# Reshaping a nanobody against a Roadblock/LAMTOR2 domain protein

The target is a Roadblock/LAMTOR2 domain-containing protein from Pseudomonadota, and the binder is a 118-residue nanobody.

Target sequence: MAGRVRSILRNLQASSAHIEACAVVTLDGLLIASVMSDEVNADRFAAMCASLLTLASRAAQEIARGDLRQIILDGSEGQMLLTHAGGCGVLAVAGRPTAQLGKLILDARSTARELAELEG

Starting nanobody: QVQLVETGGGLVQPGGSLKLSCAASGSTSGIFGMGWYRQAPGKQRELVATMFSLGITYSEDSVKGRFTISRDNAKNTVYLQMNSLKPEDTAVYYCNADGAGYSLLDYWGQGTQVTVSS

Predicted complex (target, then binder):
Amino acid sequence: MAGRVRSILRNLQASSAHIEACAVVTLDGLLIASVMSDEVNADRFAAMCASLLTLASRAAQEIARGDLRQIILDGSEGQMLLTHAGGCGVLAVAGRPTAQLGKLILDARSTARELAELEG
Amino acid sequence: QVQLVETGGGLVQPGGSLKLSCAASGSTSGIFGMGWYRQAPGKQRELVATMFSLGITYSEDSVKGRFTISRDNAKNTVYLQMNSLKPEDTAVYYCNADGAGYSLLDYWGQGTQVTVSS
């Protein structure tokens, strides 16, 4: 499972020069696979991603926004997307400052569909 | 279920224009994004342009500046305005709708032929 997930993530990064990092984490906050800098603490990052998605989902329900579609983190050094990846859990995709947000969303959604197919 | 119906294809001379329409019907409240792909004979289907629910768009470099995607939310319809058409734009154009939330299914129309030739 982890090897297939990592292959999908490497293909995502290889197909888009504007993607800086990506990871798949469980809803419990455990890292399944990542393509990211060694300077990032991967276990802490995974826990943060899972917590963000859970809290955002609860916030969306609290004010009647329905099911959470995605989280967009708009930082001074670029954007990061968090989205569901089916049974694999959470997909995180970080773009370089030059990345177009629409391309990041497109790539993340396509990758999430590919990850969801691994369960079946 | 979502059904997608494309219209607006046809035969046009190089430099001409066409406007494609894709109307969505059925369970449309779950649509996250809508867009256009195209497939020329013997080639893989490729993205042309897409629009997500927040109005965020993306277009492939080969069509930037020539094609414009737009949406009429009241009609659940997405449009592709194609200007300055070239012979290499000849293809079957497919509408795609991306499902929201935990639904990672997408939906495809039957396609509409666009032919650019003298």

The site centers on a target helix running through L101, I105, L106, R109 and R113, flanked by loop residues D67 to R69 and Q100 and by a strand carrying H84. Numbering is sequential along each chain and follows no antibody scheme. Every structure here, and every gain, loss or tie, is computed rather than measured. Each mutant is compared with the parent, the best design so far.

## 1. Positions 53 and 102

The mutations are S to T at position 53 in CDR2 and Y to T at position 102 in CDR3. S53 hydrogen-bonds to target R69, while Y102 packs against and hydrogen-bonds to target H84.

This mutant is predicted to stick to the target better and becomes the parent. T53 packs against R69, T102 only grazes L68 and H84, and the backbone of binder G30 gains a hydrogen bond to R69. Smaller bulk at 102 may help the loops settle, but neither mutation is tested alone.

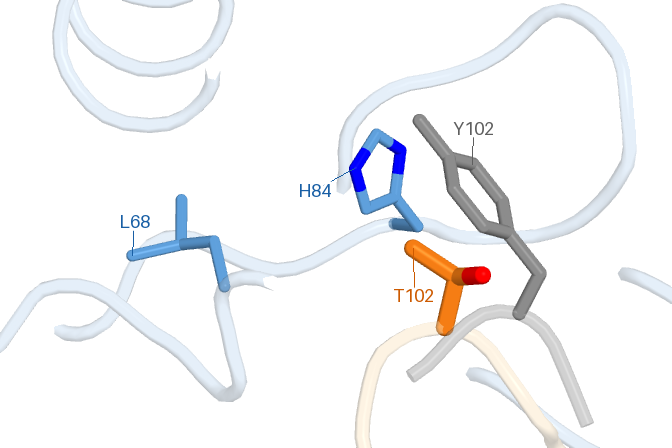
Y to T at position 102 near target L68 and H84, with the old side chain gray, the new one orange and target residues blue. The close-ups each come from a single predicted structure, whose polar contacts are dashed; only those that persist from model to model count as bonds in the text.

## 2. Positions 30 and 52

Here G becomes I at position 30 in CDR1, and F becomes I at position 52 in CDR2. G30 makes that backbone bond to R69, and F52 lies against target I105 and L106.

Judged against the parent, the predicted hold is far looser. No reliable pose emerges, so any reason is tentative: isoleucine may restrict the loop at 30 or cover the helix less well than a ring at 52.

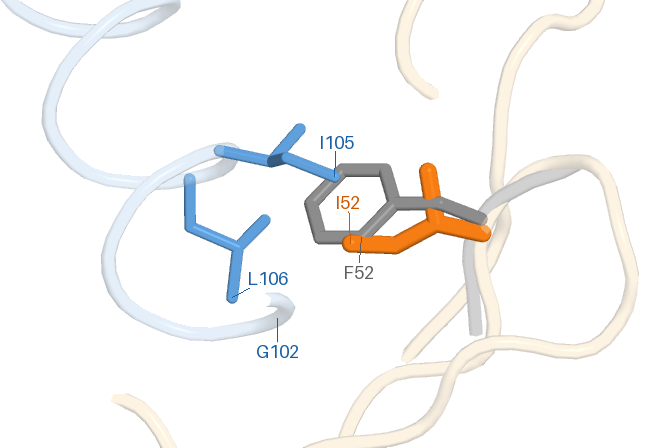
F to I at position 52, with target G102, I105 and L106.

## 3. Positions 56 and 103

This mutant carries I to N at position 56 in CDR2 and S to W at position 103 in CDR3. I56 packs against target L101 and I105, and the S103 backbone hydrogen-bonds to target R109.

It falls far short of the parent in predicted binding and cannot be placed with confidence. Polar asparagine plausibly suits the greasy patch poorly, though the tryptophan may contribute.

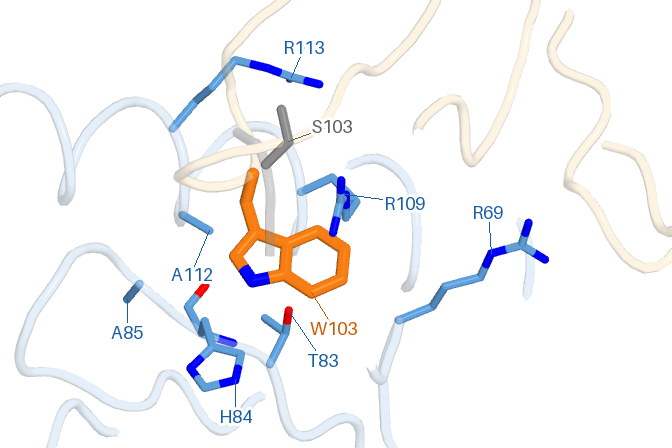
S to W at position 103, overlaid on the parent's pose near target H84, R109 and R113.

## 4. Positions 32 and 58

The changes are F to T at position 32 in CDR1 and Y to D at position 58 in CDR2. F32 rests on target R69, Q70, I105 and R109, and Y58 on target Q100, G102 and K103.

The mutant is expected to stick far worse than the parent, and its pose is uncertain. Removing both rings may strip away too much contact surface.

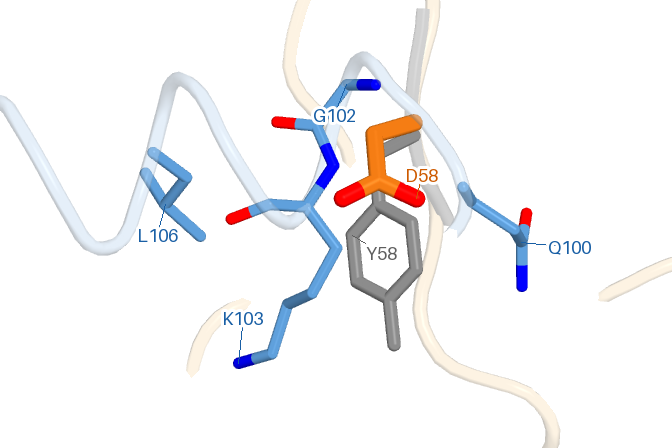
Y to D at position 58, overlaid on the parent's pose beside target Q100, G102, K103 and L106.

## 5. Positions 102 and 105

In CDR3, T becomes N at position 102 and L becomes W at position 105. T102 skims target L68 and H84, and binder L105 skims target R113.

The computed hold is about as firm as the parent's, so the parent stays. N102 packs against and hydrogen-bonds to H84, while W105 remains peripheral. Lost backbone bonds to R69, R109 and R113 may offset the gains.

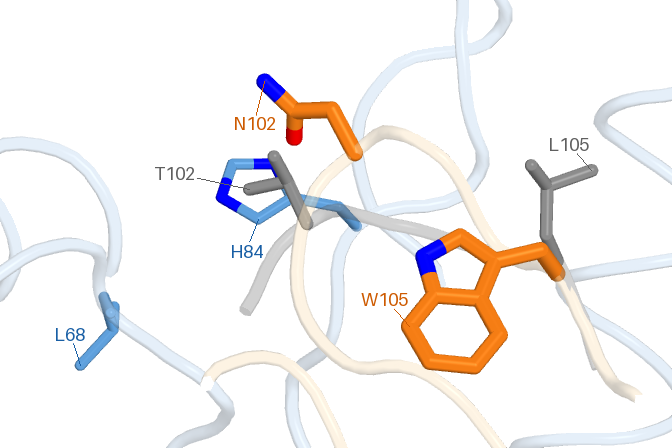
T to N at position 102 and L to W at position 105, with target L68 and H84.

## 6. Positions 32 and 57

The mutations are F to D at position 32 and T to I at position 57 in CDR2. F32 lies across target R69, Q70, I105 and R109, whereas T57 hardly reaches target G102.

This mutant far outperforms the parent in predicted binding, and both mutations carry forward. D32 forms salt bridges with R69 and R109, while I57 makes no lasting contact. Binder F52 also reaches R109, and T53 hydrogen-bonds to R69. A negative charge between the arginines is the likeliest reason, although its effect is not isolated.

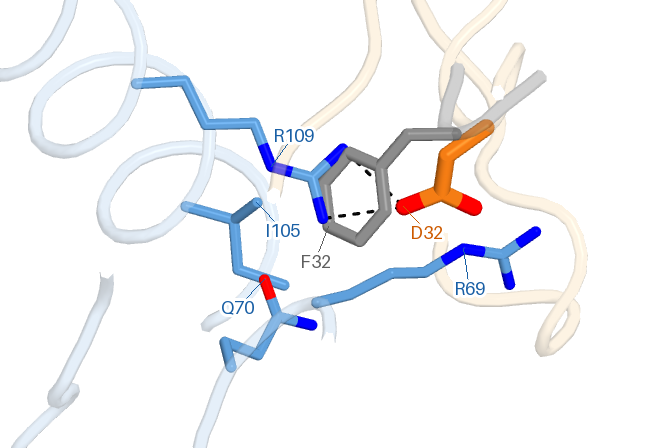
F to D at position 32, with target R69, Q70, I105 and R109.

## 7. Positions 100 and 103

In CDR3, A becomes P at position 100 and S becomes R at position 103. A100 packs against target R69 and R109, and S103 brushes target D67.

The mutant is modelled as sticking worse than the parent. P100 keeps the packing and R103 finds no stable partner, but binder T102 loses the hydrogen bonds it makes to D67 in the parent. Proline's rigid backbone may bend the loop unfavorably.

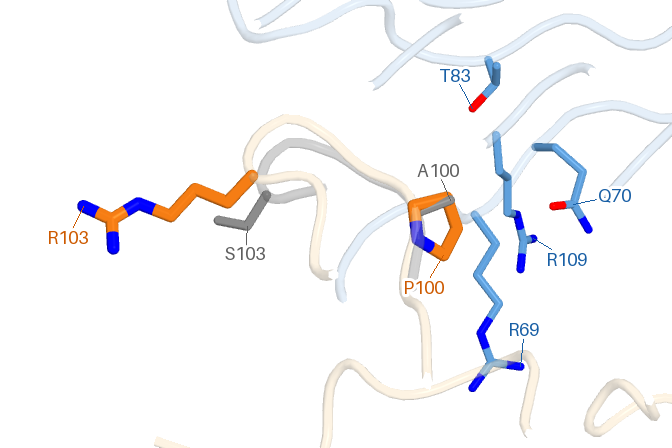
A to P at position 100 and S to R at position 103, with target R69, Q70, T83 and R109.

## 8. Positions 53 and 100

This mutant has T to Y at position 53 and A to D at position 100. T53 hydrogen-bonds to target R69, and A100 sits against R69 and R109.

Its predicted hold is far looser than the parent's. Y53 gives up the hydrogen bond. D100 forms a salt bridge with R69, but binder D32 loses its own, and binder D98 switches from R109 to R113. The added acid may simply compete with those already in place.

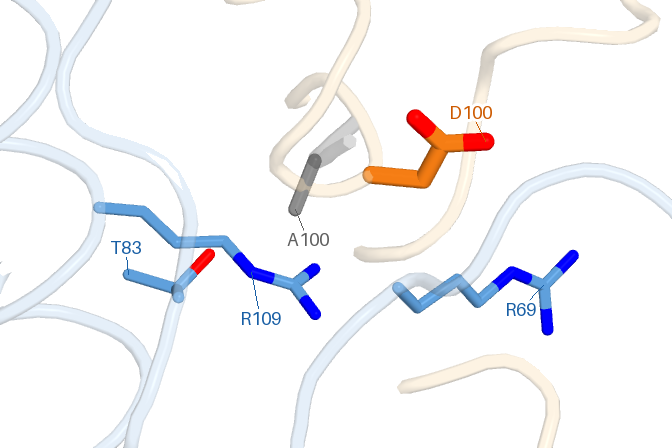
A to D at position 100, with target R69, T83 and R109.

## 9. Positions 98 and 103

The CDR3 mutations are D to G at position 98 and S to G at position 103. D98 forms a salt bridge with target R109, and S103 lightly touches target D67.

The mutant greatly underperforms the parent in computed binding. G98 only grazes R113, and G103 stays marginal. The missing salt bridge is a likely cause, and glycines may also make the loop too flexible.

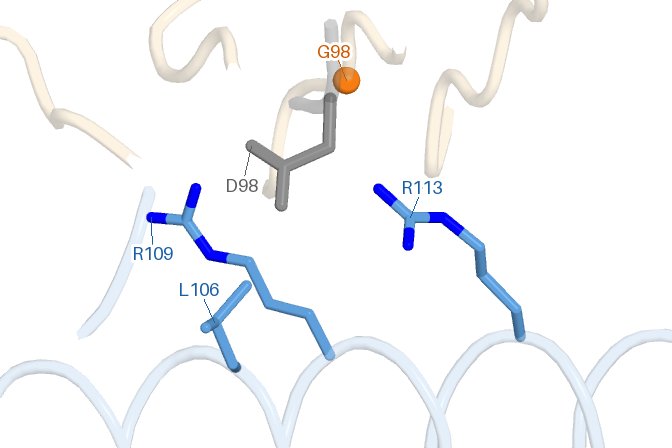
D to G at position 98, with target L106, R109 and R113.

## 10. Positions 103 and 106

Here S becomes F at position 103 and D becomes F at position 106, also in CDR3. S103 is at the fringe near target D67, while D106 packs against target R113 and forms a salt bridge with it.

The mutant is predicted to stick about as well as the parent, which is retained. F103 stays at the fringe, and F106 packs against R113. That salt bridge appears dispensable, perhaps because a ring can lie along arginine instead.

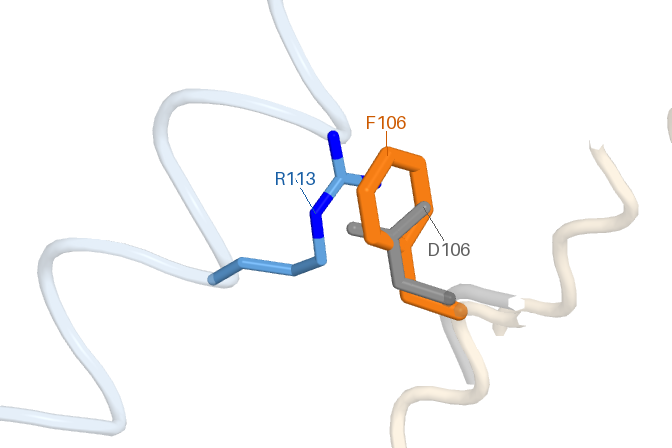
D to F at position 106, with target R113.

## 11. Positions 98 and 106

The changes are D to R at position 98 and D to P at position 106. These aspartates pair with target R109 and R113, respectively.

Against the parent, the expected hold is far weaker. R98 packs on target L106 and P106 on R113. Both salt bridges vanish, as does the one from binder D32 to R69. The arginine-rich surface probably repels the added positive charge.

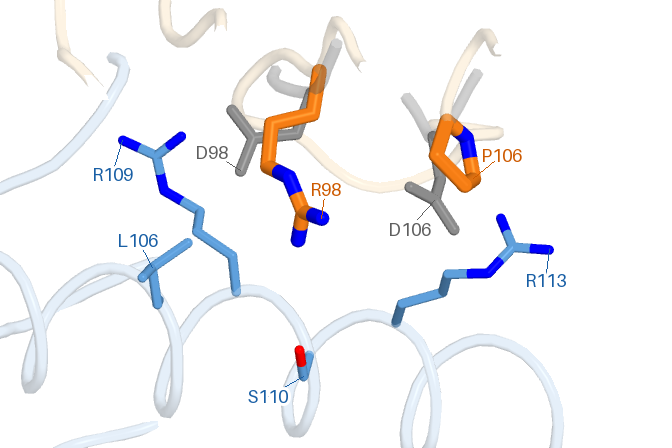
D to R at position 98 and D to P at position 106, with target L106, R109, S110 and R113.

## 12. Positions 58 and 103

This mutant carries Y to R at position 58 and S to D at position 103. Y58 covers target Q100, G102 and K103, and binder S103 just reaches target D67.

It falls far behind the parent in predicted binding. R58 hydrogen-bonds to Q100 and still packs on the helix, but its positive charge sits close to K103. D103 has no consistent contact. Repulsion and the loss of a flat ring may outweigh the new bond.

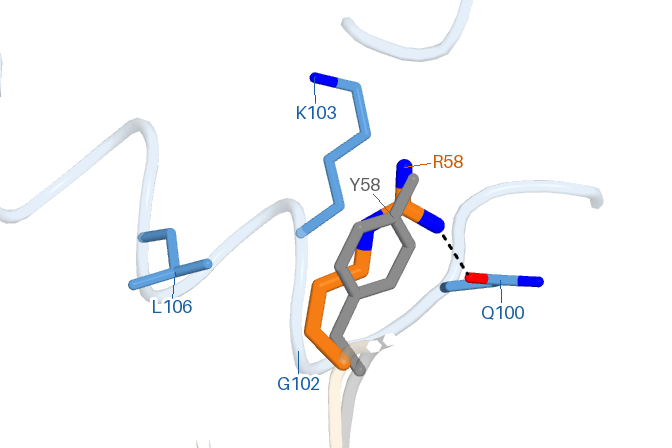
Y to R at position 58, with target Q100, G102, K103 and L106.

## 13. Positions 32 and 102

The mutations are D to F at position 32 and T to R at position 102. D32 bridges target R69 and R109, while T102 hydrogen-bonds to target D67 and packs against D67 and H84.

The mutant is computed to stick far worse than the parent. F32 recovers its earlier packing but cannot form salt bridges, and R102 loses the bonds to D67. This fits a preference for aspartate at 32, though either change could be costly.

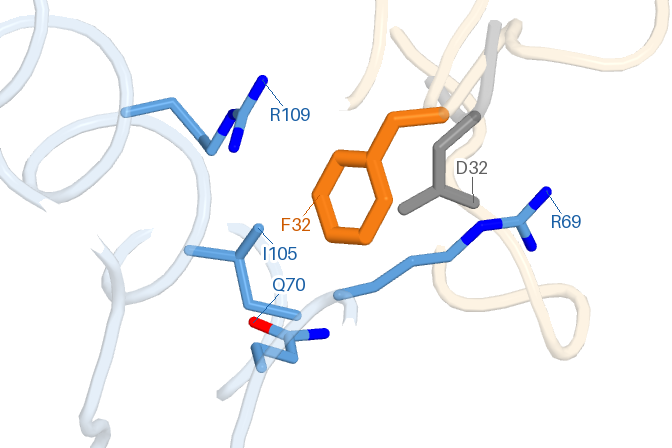
D to F at position 32, with target R69, Q70, I105 and R109.

## 14. Positions 52 and 98

Here F becomes L at position 52 and D becomes E at position 98. F52 packs against target G102, I105, L106 and R109, and D98 pairs with R109.

The predicted hold is looser than the parent's. L52 keeps the other helix contacts but misses R109, and the longer E98 pairs with R113 instead. Even conservative changes may matter when they draw side chains away from R109.

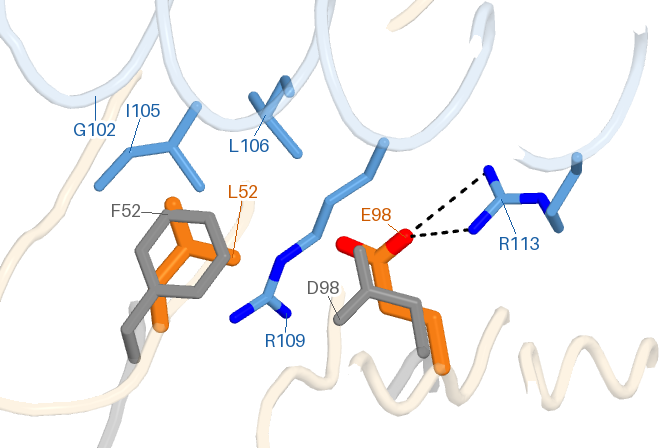
F to L at position 52 and D to E at position 98, with target G102, I105, L106, R109 and R113.

## 15. Positions 50, 99, 103 and 105

The mutations are T to S at position 50 in CDR2 and, in CDR3, G to V at position 99, S to R at position 103 and L to D at position 105. T50 packs on target L106, G99 has no lasting contact, and S103 and L105 graze target D67 and R113, respectively.

This mutant outperforms the parent in predicted binding and replaces it. The new residues touch much what the old ones did, while binder L47 gains packing on K103 and Y58 on L106. These contacts do not clearly explain the gain or single out a mutation.

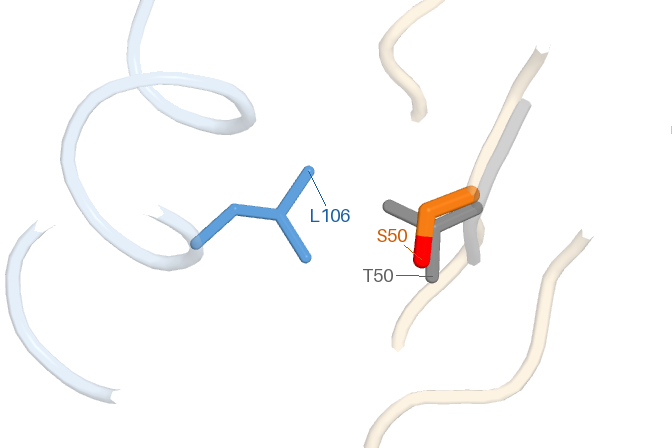
T to S at position 50, with target L106.

## 16. Positions 52 and 53

The changes are F to W at position 52 and T to Y at position 53. F52 spans the target helix from G102 to R109, and T53 hydrogen-bonds to target R69.

The mutant is expected to stick far worse than the parent. W52 loses G102, Y53 bonds to Q70 instead of R69, and binder D32 loses its salt bridge to R69. The larger rings may crowd that pairing apart.

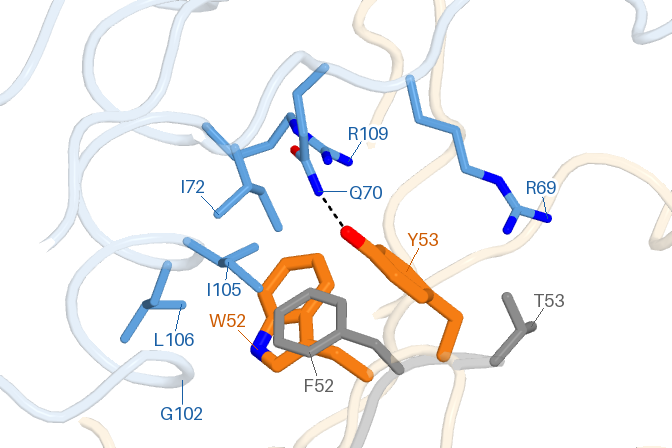
F to W at position 52 and T to Y at position 53, with target R69, Q70, G102, I105, L106 and R109.

## 17. Positions 101 and 102

In CDR3, G becomes N at position 101 and T becomes G at position 102. G101 skims target D67, L68, R69 and H84, while T102 hydrogen-bonds to D67 and packs against D67 and H84.

The modelled hold is far looser than the parent's. N101 packs on D67, but G102 only brushes H84 and makes no bonds to D67. The loop may lose both an anchor and a turn that glycine at 101 allows.

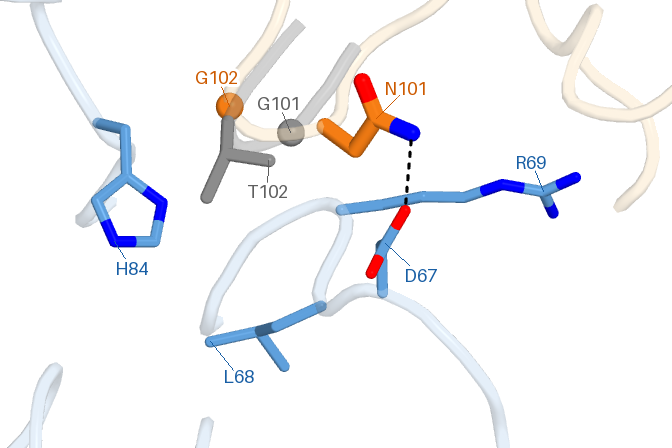
G to N at position 101 and T to G at position 102, with target D67, L68, R69 and H84.

## 18. Positions 56, 58, 98 and 106

This mutant combines I to V at position 56, Y to D at position 58, D to M at position 98 and D to G at position 106. I56 touches target L101, Y58 covers target Q100, G102, K103 and L106, and the aspartates pair with target R109 and R113.

It greatly underperforms the parent in predicted binding, with no dependable pose. Losing packing and salt bridges together is a plausible cause, but the effects cannot be separated.

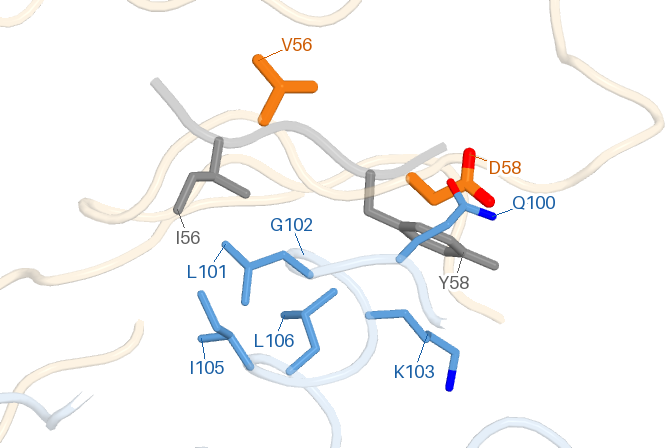
Y to D at position 58 and I to V at position 56, overlaid on the parent's pose near target Q100, L101, K103 and L106.

## The best design and what the target wants

Mutant 15, which also inherits the mutations of mutants 1 and 6, is the best design. It has a confidently modelled interface and is predicted to bind far better than the starting nanobody.

Final nanobody: QVQLVETGGGLVQPGGSLKLSCAASGSTSGIDGMGWYRQAPGKQRELVASMFTLGIIYSEDSVKGRFTISRDNAKNTVYLQMNSLKPEDTAVYYCNADVAGTRLDDYWGQGTQVTVSS

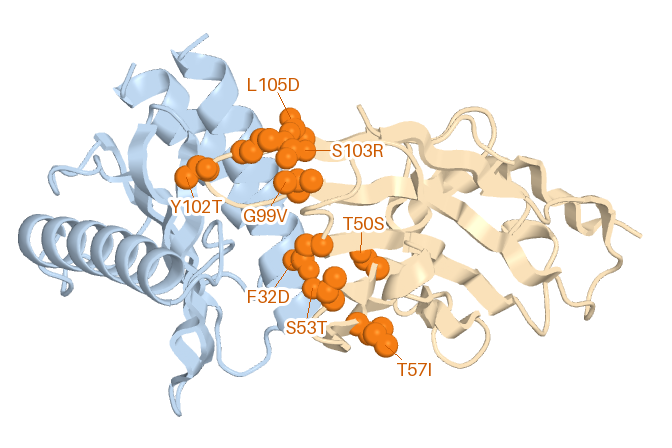
The final complex, with the target pale blue, the binder pale orange and side chains that differ from the start as orange spheres.

Because mutations always come in groups, the lessons for single positions are inferences. The predictions favor short acidic side chains at binder positions 32 and 98, with D32 bridging target R69 and R109 and D98 also engaging R109. On the target helix, from L101 to L106, they favor binder F52 and Y58, supported by hydrophobic I56. Small polar residues suit binder positions 53 and 102, where threonines bond to target R69 and D67, although asparagine is tolerated at 102 in an earlier parent. Binder positions 103, 105 and 106 appear more permissive.

The predictions disfavor removing or lengthening the acid at 98, charging position 58, swapping the ring at 52, enlarging 53, and putting proline or a competing acid at 100. Above all, they favor keeping target R69 and R109 paired with well-placed acids while aromatic side chains cover the neighboring helix.